Q: The target is a CULT domain-containing protein from Desulfofustis: MPATVLSETGDGLLLREHDADHGGGDVVVAIDDSDEQEQKGERALRCRQCNAPITTMKERTSRGGQHRHTMFNPAGIVYEIGCFNQAPGCVAPGAASGEFSWFAGYSWRVAFCSLCLEHLGWYFSGGEAAFFGLIVNRLTAD

The starting design is a 67-residue minibinder: QKEKESAEEMIEALKDLMRFLQKLDMELIENGEDDEKIEIVDKLFDITFEFFEKLLKENGLWQDYFF

A model of the two together, with the target as the first chain:
Amino acid sequence: MPATVLSETGDGLLLREHDADHGGGDVVVAIDDSDEQEQKGERALRCRQCNAPITTMKERTSRGGQHRHTMFNPAGIVYEIGCFNQAPGCVAPGAASGEFSWFAGYSWRVAFCSLCLEHLGWYFSGGEAAFFGLIVNRLTAD
Amino acid sequence: QKEKESAEEMIEALKDLMRFLQKLDMELIENGEDDEKIEIVDKLFDITFEFFEKLLKENGLWQDYFF
Repeated sequence: MPATVLSETGDGLLLREHDADHGGGDVVVAIDDSDEQEQKGERALRCRQCNAPITTMKERTSRGGQHRHTMFNPAGIVYEIGCFNQAPGCVAPGAASGEFSWFAGYSWRVAFCSLCLEHLGWYFSGGEAAFFGLIVNRLTAD
Repeated sequence: QKEKESAEEMIEALKDLMRFLQKLDMELIENGEDDEKIEIVDKLFDITFEFFEKLLKENGLWQDYFF
């Protein structure tokens, strides 16, 4: 059934990373196949623009002692972000940048919805443990 | 003002192209197409993103858009 295909194609996860050749990039769909997913009663967090599954509540994590952060970019734009260990519904293309990073020791890449390319946040890497900072008002819960 | 509107139109067109390429990539994988077609589409996406990023930087929109 096409549902199986969604797991391979809808993930879009890291296919477009700077490894560029995408040799190992079968996209991850962690949505519907394991006890861990079903066990949470865990809500999917979806792209508000297109309703694609982005991550789940079990992926929530903290950085700097808190899950949610209110952040300003250099232009004064305010974002409220939540920290997530993984966001299979995102793609984070391009090279990582350390400029203006909100988290010491981390570089960032812009993260987009893998289906509609809405800007959903950033993928932070280079620090102790990589994570996604997702703009909470661009997600909706089931 | 006219240049800003034209740049915004170009930015939207590049986003549309990237969405199309992502959709095409997923369809090719789903249909079991050969790896060469998929690789070409992936490269096109990467090139398109490079141009998108450059356009944002040239027009002072990078930080407003991403940071």

Where do they meet?

A: The structures and binding effects described here all come from prediction, not measurement. The binder's first helix lies against the target's S114 to L117 loop, and its second helix against target P93, G94 and F112. Its tail reaches an aromatic patch that includes target W102, W108, W122 and F124.

Q: Binder E30, in helix 1, makes no lasting contact with the target. Should the E30R variant bind worse than the starting design?

A: No, it is predicted to bind about the same. Arginine finds no steady partner either, which probably explains why reversing the charge matters little. The starting design remains the incumbent.

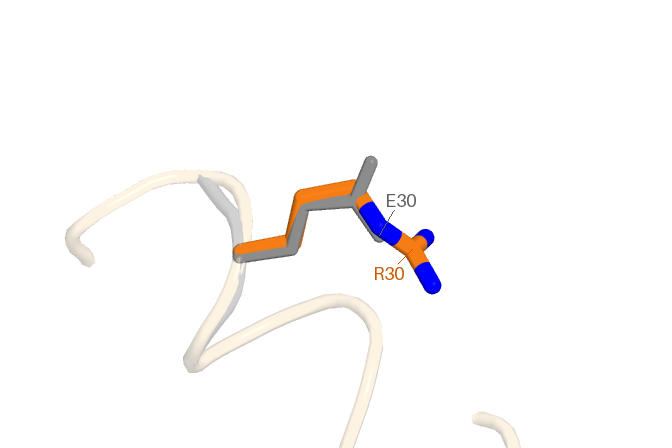
E30R, with the old binder overlaid on the new pose and no target residue near enough to draw; close-ups show old side chains gray, new ones orange and target residues blue. These views use one predicted model apiece and draw its polar contacts as dashes; the description keeps to bonds found in a majority of the models.

Q: Binder F67, the terminal residue, rests against target N73, W102, W108, W122 and F124. Does F67P weaken binding?

A: No, it greatly strengthens predicted binding, and this variant becomes the incumbent. Proline keeps W102, W108 and W122 while giving up N73 and F124. Its neighbors shift too: binder D64 gains contact with target I77 and a backbone hydrogen bond to Y79, and binder Y65 takes over target V110 from F66. The compact, rigid ring probably nestles among the tryptophans and lets the whole tail seat better.

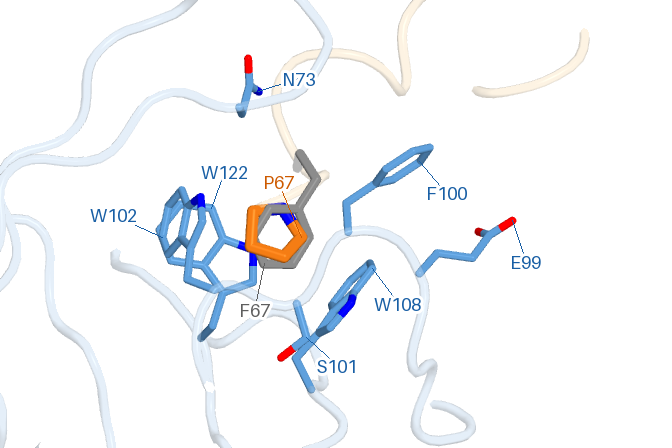
F67P with target N73, W102, W108 and W122.

Q: Next door, binder F66 now lies against target P74, F100 and W108, with a backbone hydrogen bond to N73. Is F66I likely to make the binder stickier?

A: No, predicted binding is essentially unchanged, so F66 stays. Isoleucine keeps the same partners, suggesting that a nonpolar side chain can serve here without being aromatic.

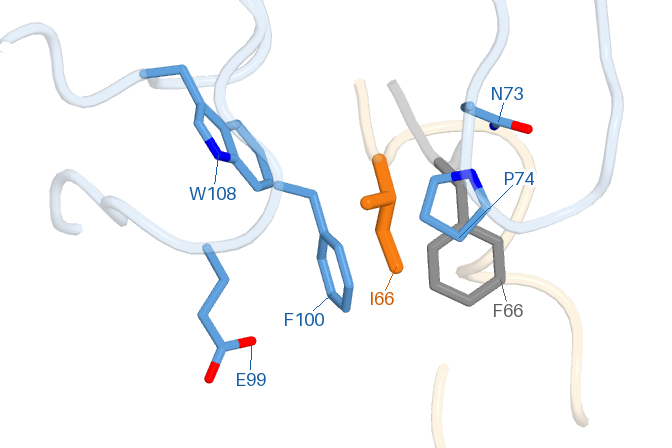
F66I with target N73, P74, F100 and W108.

Q: Binder D64, in helix 3, touches target I77 and has that backbone bond to Y79. Should D64L bind worse than the incumbent?

A: No, the prediction is about the same, and D64 is retained. Leucine preserves those interactions and adds a backbone hydrogen bond to target N73. Such bonds need no particular side chain, which may explain why both acidic and nonpolar residues fit.

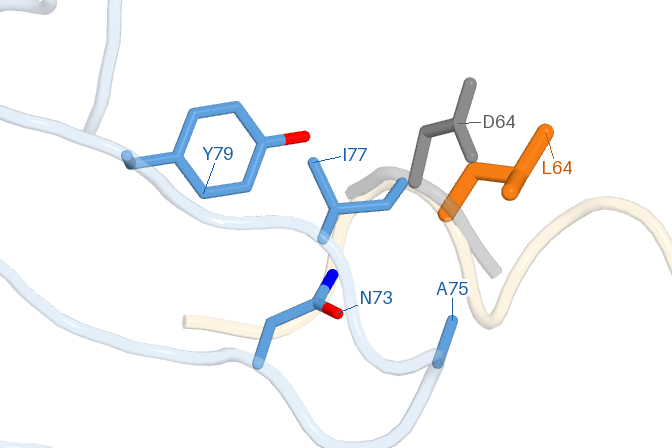
D64L with target N73, A75, I77 and Y79.

Q: Binder D42, in helix 2, has no regular partner on the target. Does D42A weaken binding?

A: No, computed binding looks unaffected, and the incumbent stands. Alanine makes no steady contact either, so the carboxylate apparently contributes little to the interface.

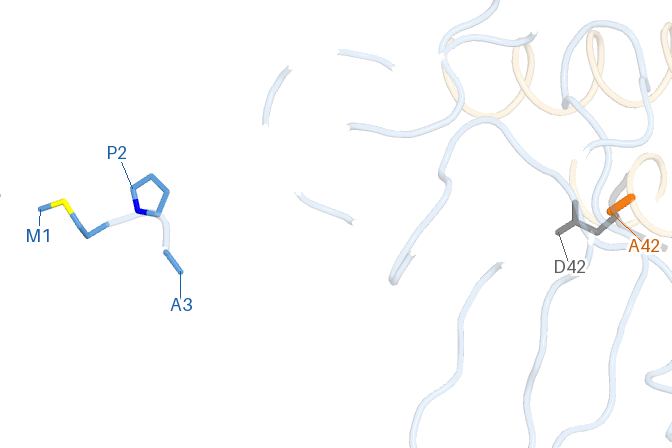
D42A with target M1, P2 and A3.

Q: Further along helix 2, binder F45 sits against target P93. Is F45I likely to make the binder stickier?

A: No, it is predicted to be far less sticky, so F45 stays. Isoleucine has no lasting target contact. Binder R19 also loses its hydrogen bond to the target's C116 backbone and its contact with L117, while binder F49 slips from target G94 and picks up V91. Binder Q22 gains target L115 and a hydrogen bond to the S114 backbone, apparently too little to compensate. Phenylalanine's reach and flat face against P93 may help position both helices.

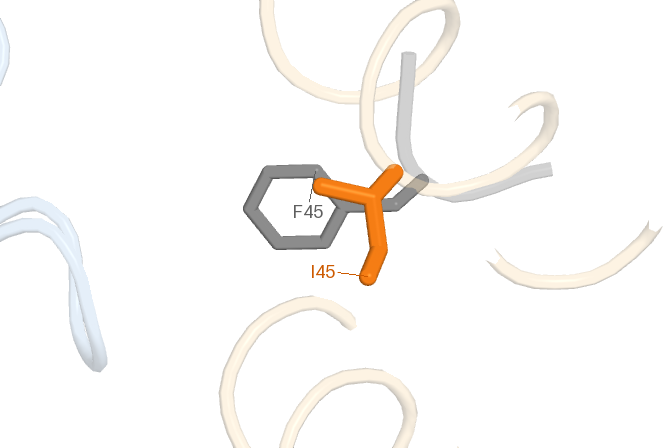
F45I, with the old binder overlaid on the new pose and no target residue near enough to draw.

Q: Back at binder D42, which holds nothing on the target, should D42V bind worse than the incumbent?

A: No, it is expected to bind about as well, and D42 remains. Valine does reach target L14, but this peripheral nonpolar contact seems to add little. Aspartate, alanine and valine all fare alike here.

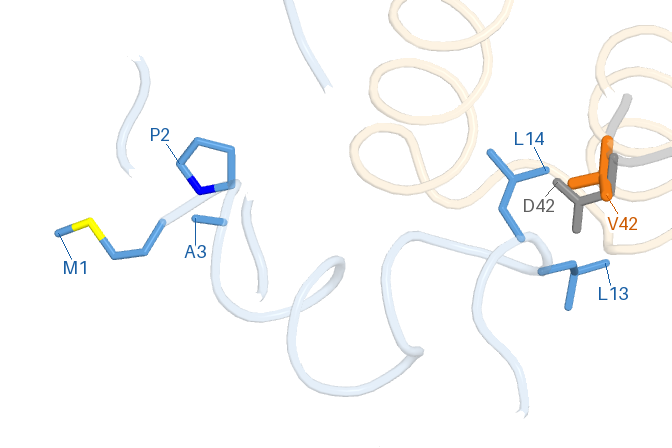
D42V with target P2, A3, L13 and L14.

Q: Binder D46, also in helix 2, only grazes target P93 and G94. Does D46E weaken binding?

A: No, it strengthens binding in the prediction, and the variant carrying both F67P and D46E becomes the incumbent. Glutamate settles against P93 and hydrogen-bonds to the G94 backbone. The charge is the same, so the extra methylene probably supplies the reach that aspartate lacks.

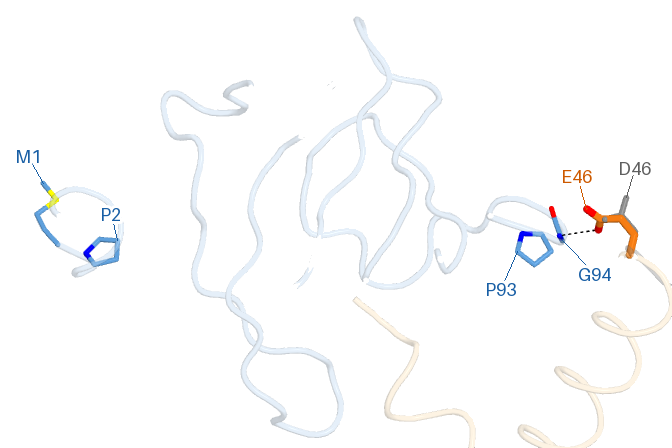
D46E with target P2, P93 and G94.

Q: Binder E39, earlier in that helix, has no stable target contact. Is E39K likely to make the binder stickier?

A: No, predicted binding is about the same, so E39 is kept. Lysine also stays clear of the target, which presumably leaves either charge with little to act on.

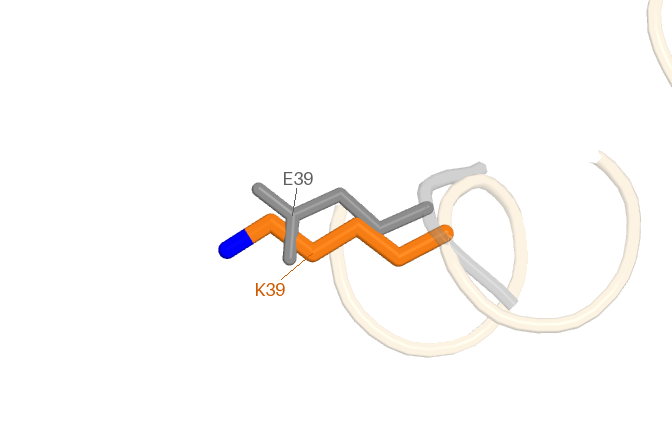
E39K, with no target residue near enough to draw.

Q: Binder F66 still meets target P74, F100 and W108, with its backbone bonded to N73. Should F66M bind worse than the incumbent?

A: No, it should bind similarly according to the prediction, and F66 stays. Methionine preserves those contacts, and binder W62 gains one with target W108. Together with the isoleucine variant, this suggests a hydrophobic spot that accepts varied shapes.

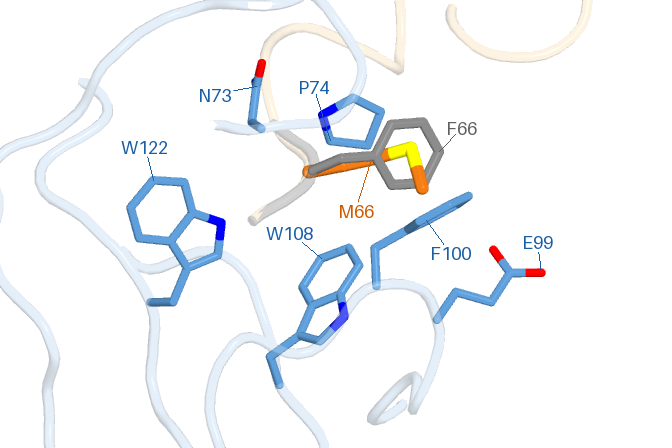
F66M with target N73, P74, F100 and W108.

Q: Binder F49, in helix 2, covers target P93, G94 and F112. Does F49Y weaken binding?

A: No, modelled binding looks unaffected, and the incumbent holds. Tyrosine covers the same residues. Its ring probably does the same job, with the hydroxyl accommodated but bringing no evident benefit.

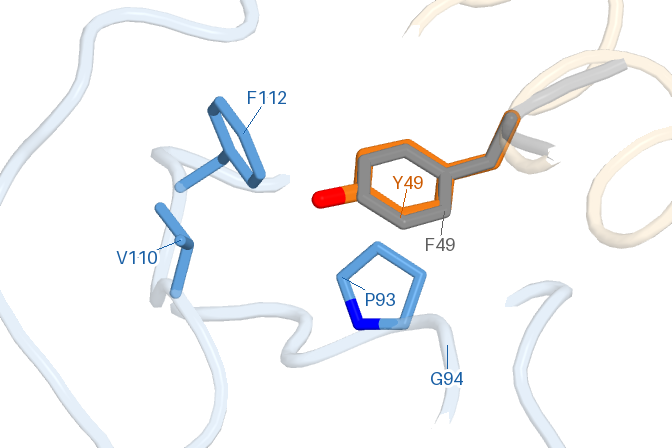
F49Y with target P93, G94, V110 and F112, the old binder overlaid on the new pose.

Q: Binder P67 sits among target W102, W108 and W122. Is P67V likely to make the binder stickier?

A: No, it is predicted to be much less sticky, so proline stays. Valine keeps the tryptophans and adds target S101 and F124, but binder F66 loses target F100. Touching more residues need not mean fitting better: a branched side chain without proline's backbone constraint may seat the tail less well.

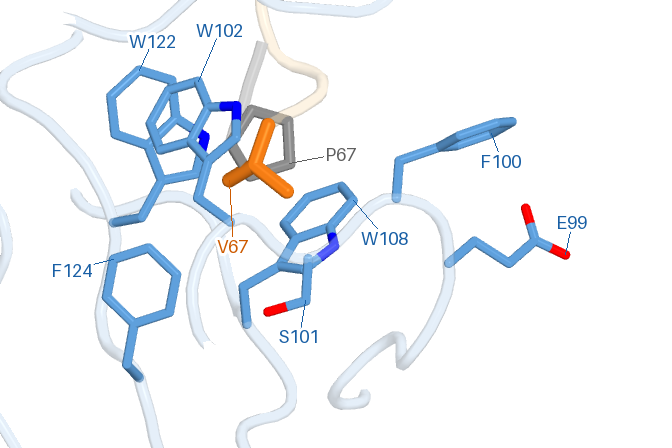
P67V with target F100, S101, W102, W108, W122 and F124.

Q: In the incumbent, binder Q22 of helix 1 just brushes target V91 and S114. Should Q22R bind worse?

A: No, the computed outcome is about the same, and Q22 is retained. Arginine presses against both residues and hydrogen-bonds to the S114 backbone. The contacts alone do not explain why this brings no gain.

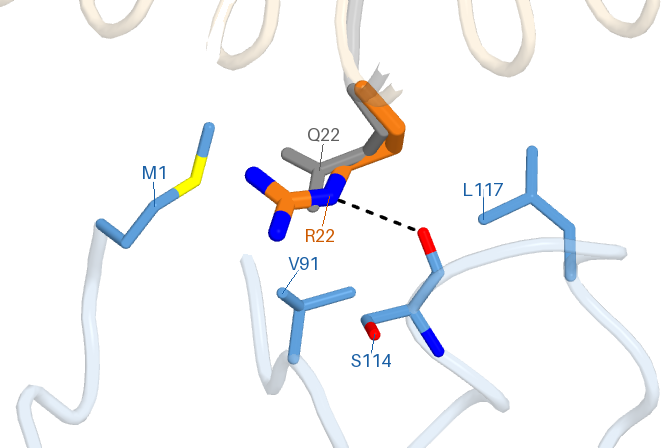
Q22R with target V91, S114 and L117.

Q: Returning to binder F49, over target P93, G94 and F112, does F49W weaken binding?

A: Yes, predicted binding drops sharply, so F49 stays. Tryptophan retains P93 and F112 but loses G94. Since phenylalanine and tyrosine both fit, the wider fused ring is probably too bulky to lie close against this loop.

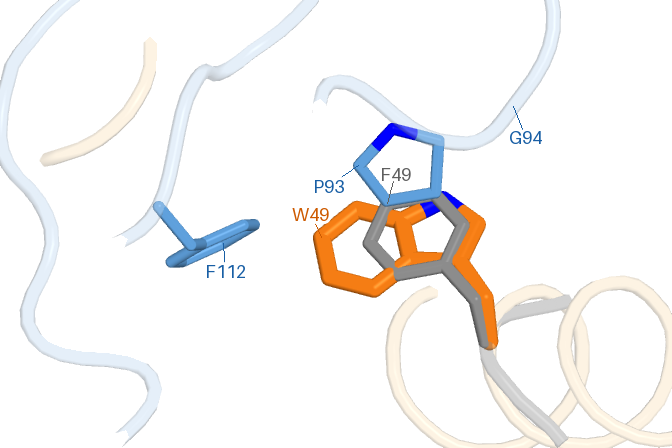
F49W with target P93, G94 and F112.

Q: Binder F52, a turn further along helix 2, makes only glancing contact with target F112. Is F52Y likely to make the binder stickier?

A: No, binding is expected to be about unchanged, and F52 remains. Tyrosine has no steady target contact, while binder K15 gains one with target L117. Position 52 seems too marginal to the interface for the hydroxyl to matter.

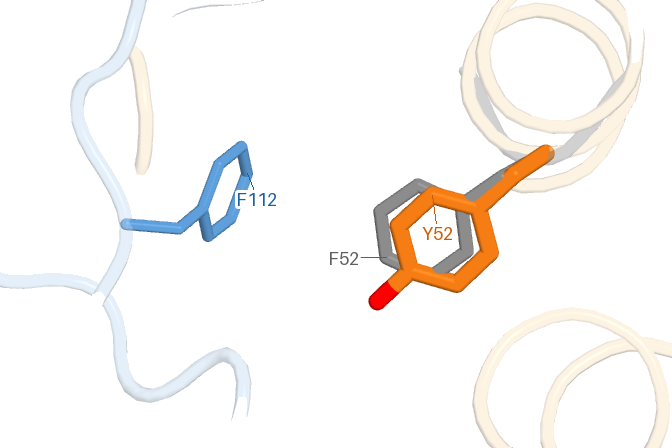
F52Y with target F112.

Q: Binder P67 is still cradled by target W102, W108 and W122. Should P67I bind worse than the incumbent?

A: Yes, far worse in the prediction, so P67 is kept. Isoleucine touches those tryptophans plus target F100, S101 and F124. Phenylalanine, valine and isoleucine all reach F124, yet all fall well behind proline. That suggests compact shape and backbone restraint matter more here than hydrophobic bulk.

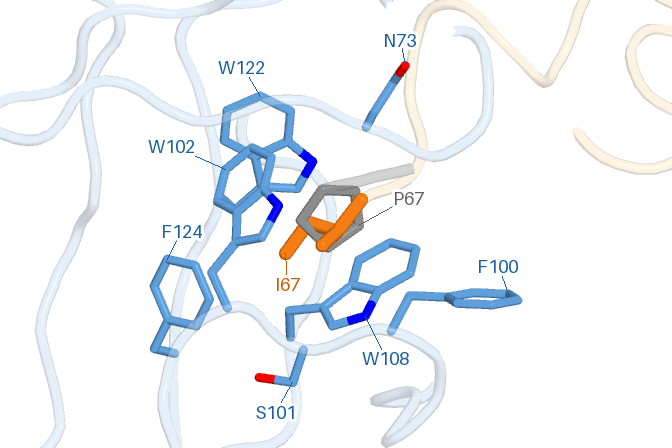
P67I with target F100, S101, W102, W108, W122 and F124.

Q: Which design is best overall?

A: The one carrying F67P and D46E, which has a confidently modelled interface and is predicted to bind far better than the start: QKEKESAEEMIEALKDLMRFLQKLDMELIENGEDDEKIEIVDKLFEITFEFFEKLLKENGLWQDYFP

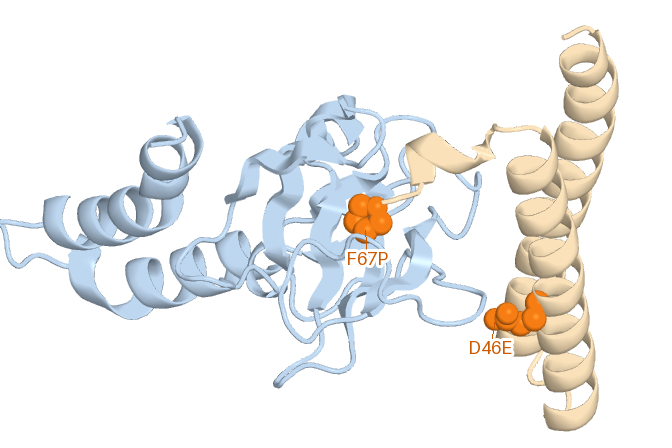
The whole final complex, with the target pale blue, the binder pale orange and the side chains that differ from the start as orange spheres.

Q: What does this target want from a binder?

A: The predictions favor proline at binder position 67, tucked among target W102, W108 and W122. Beside it, position 66 accepts phenylalanine, isoleucine or methionine against target P74, F100 and W108. Binder residues 63 to 66 make backbone hydrogen bonds with the target, and binder W62 and Y65 cover target V110.

At the target's P93 and G94 loop, the predictions favor phenylalanine at binder position 45, glutamate at 46 to reach the G94 backbone, and phenylalanine or tyrosine at 49. Binder M18, R19 and M26 hold the target's L115 to L117 stretch, though no variant tests them directly.

The choices to avoid, each predicted to be costly, are phenylalanine, valine or isoleucine at 67, isoleucine at 45 and tryptophan at 49. The replacements at binder positions 22, 30, 39, 42, 52 and 64 make little computed difference, even when they add a contact. Overall, the predictions favor side chains whose size and shape match the aromatic patch and the P93 loop.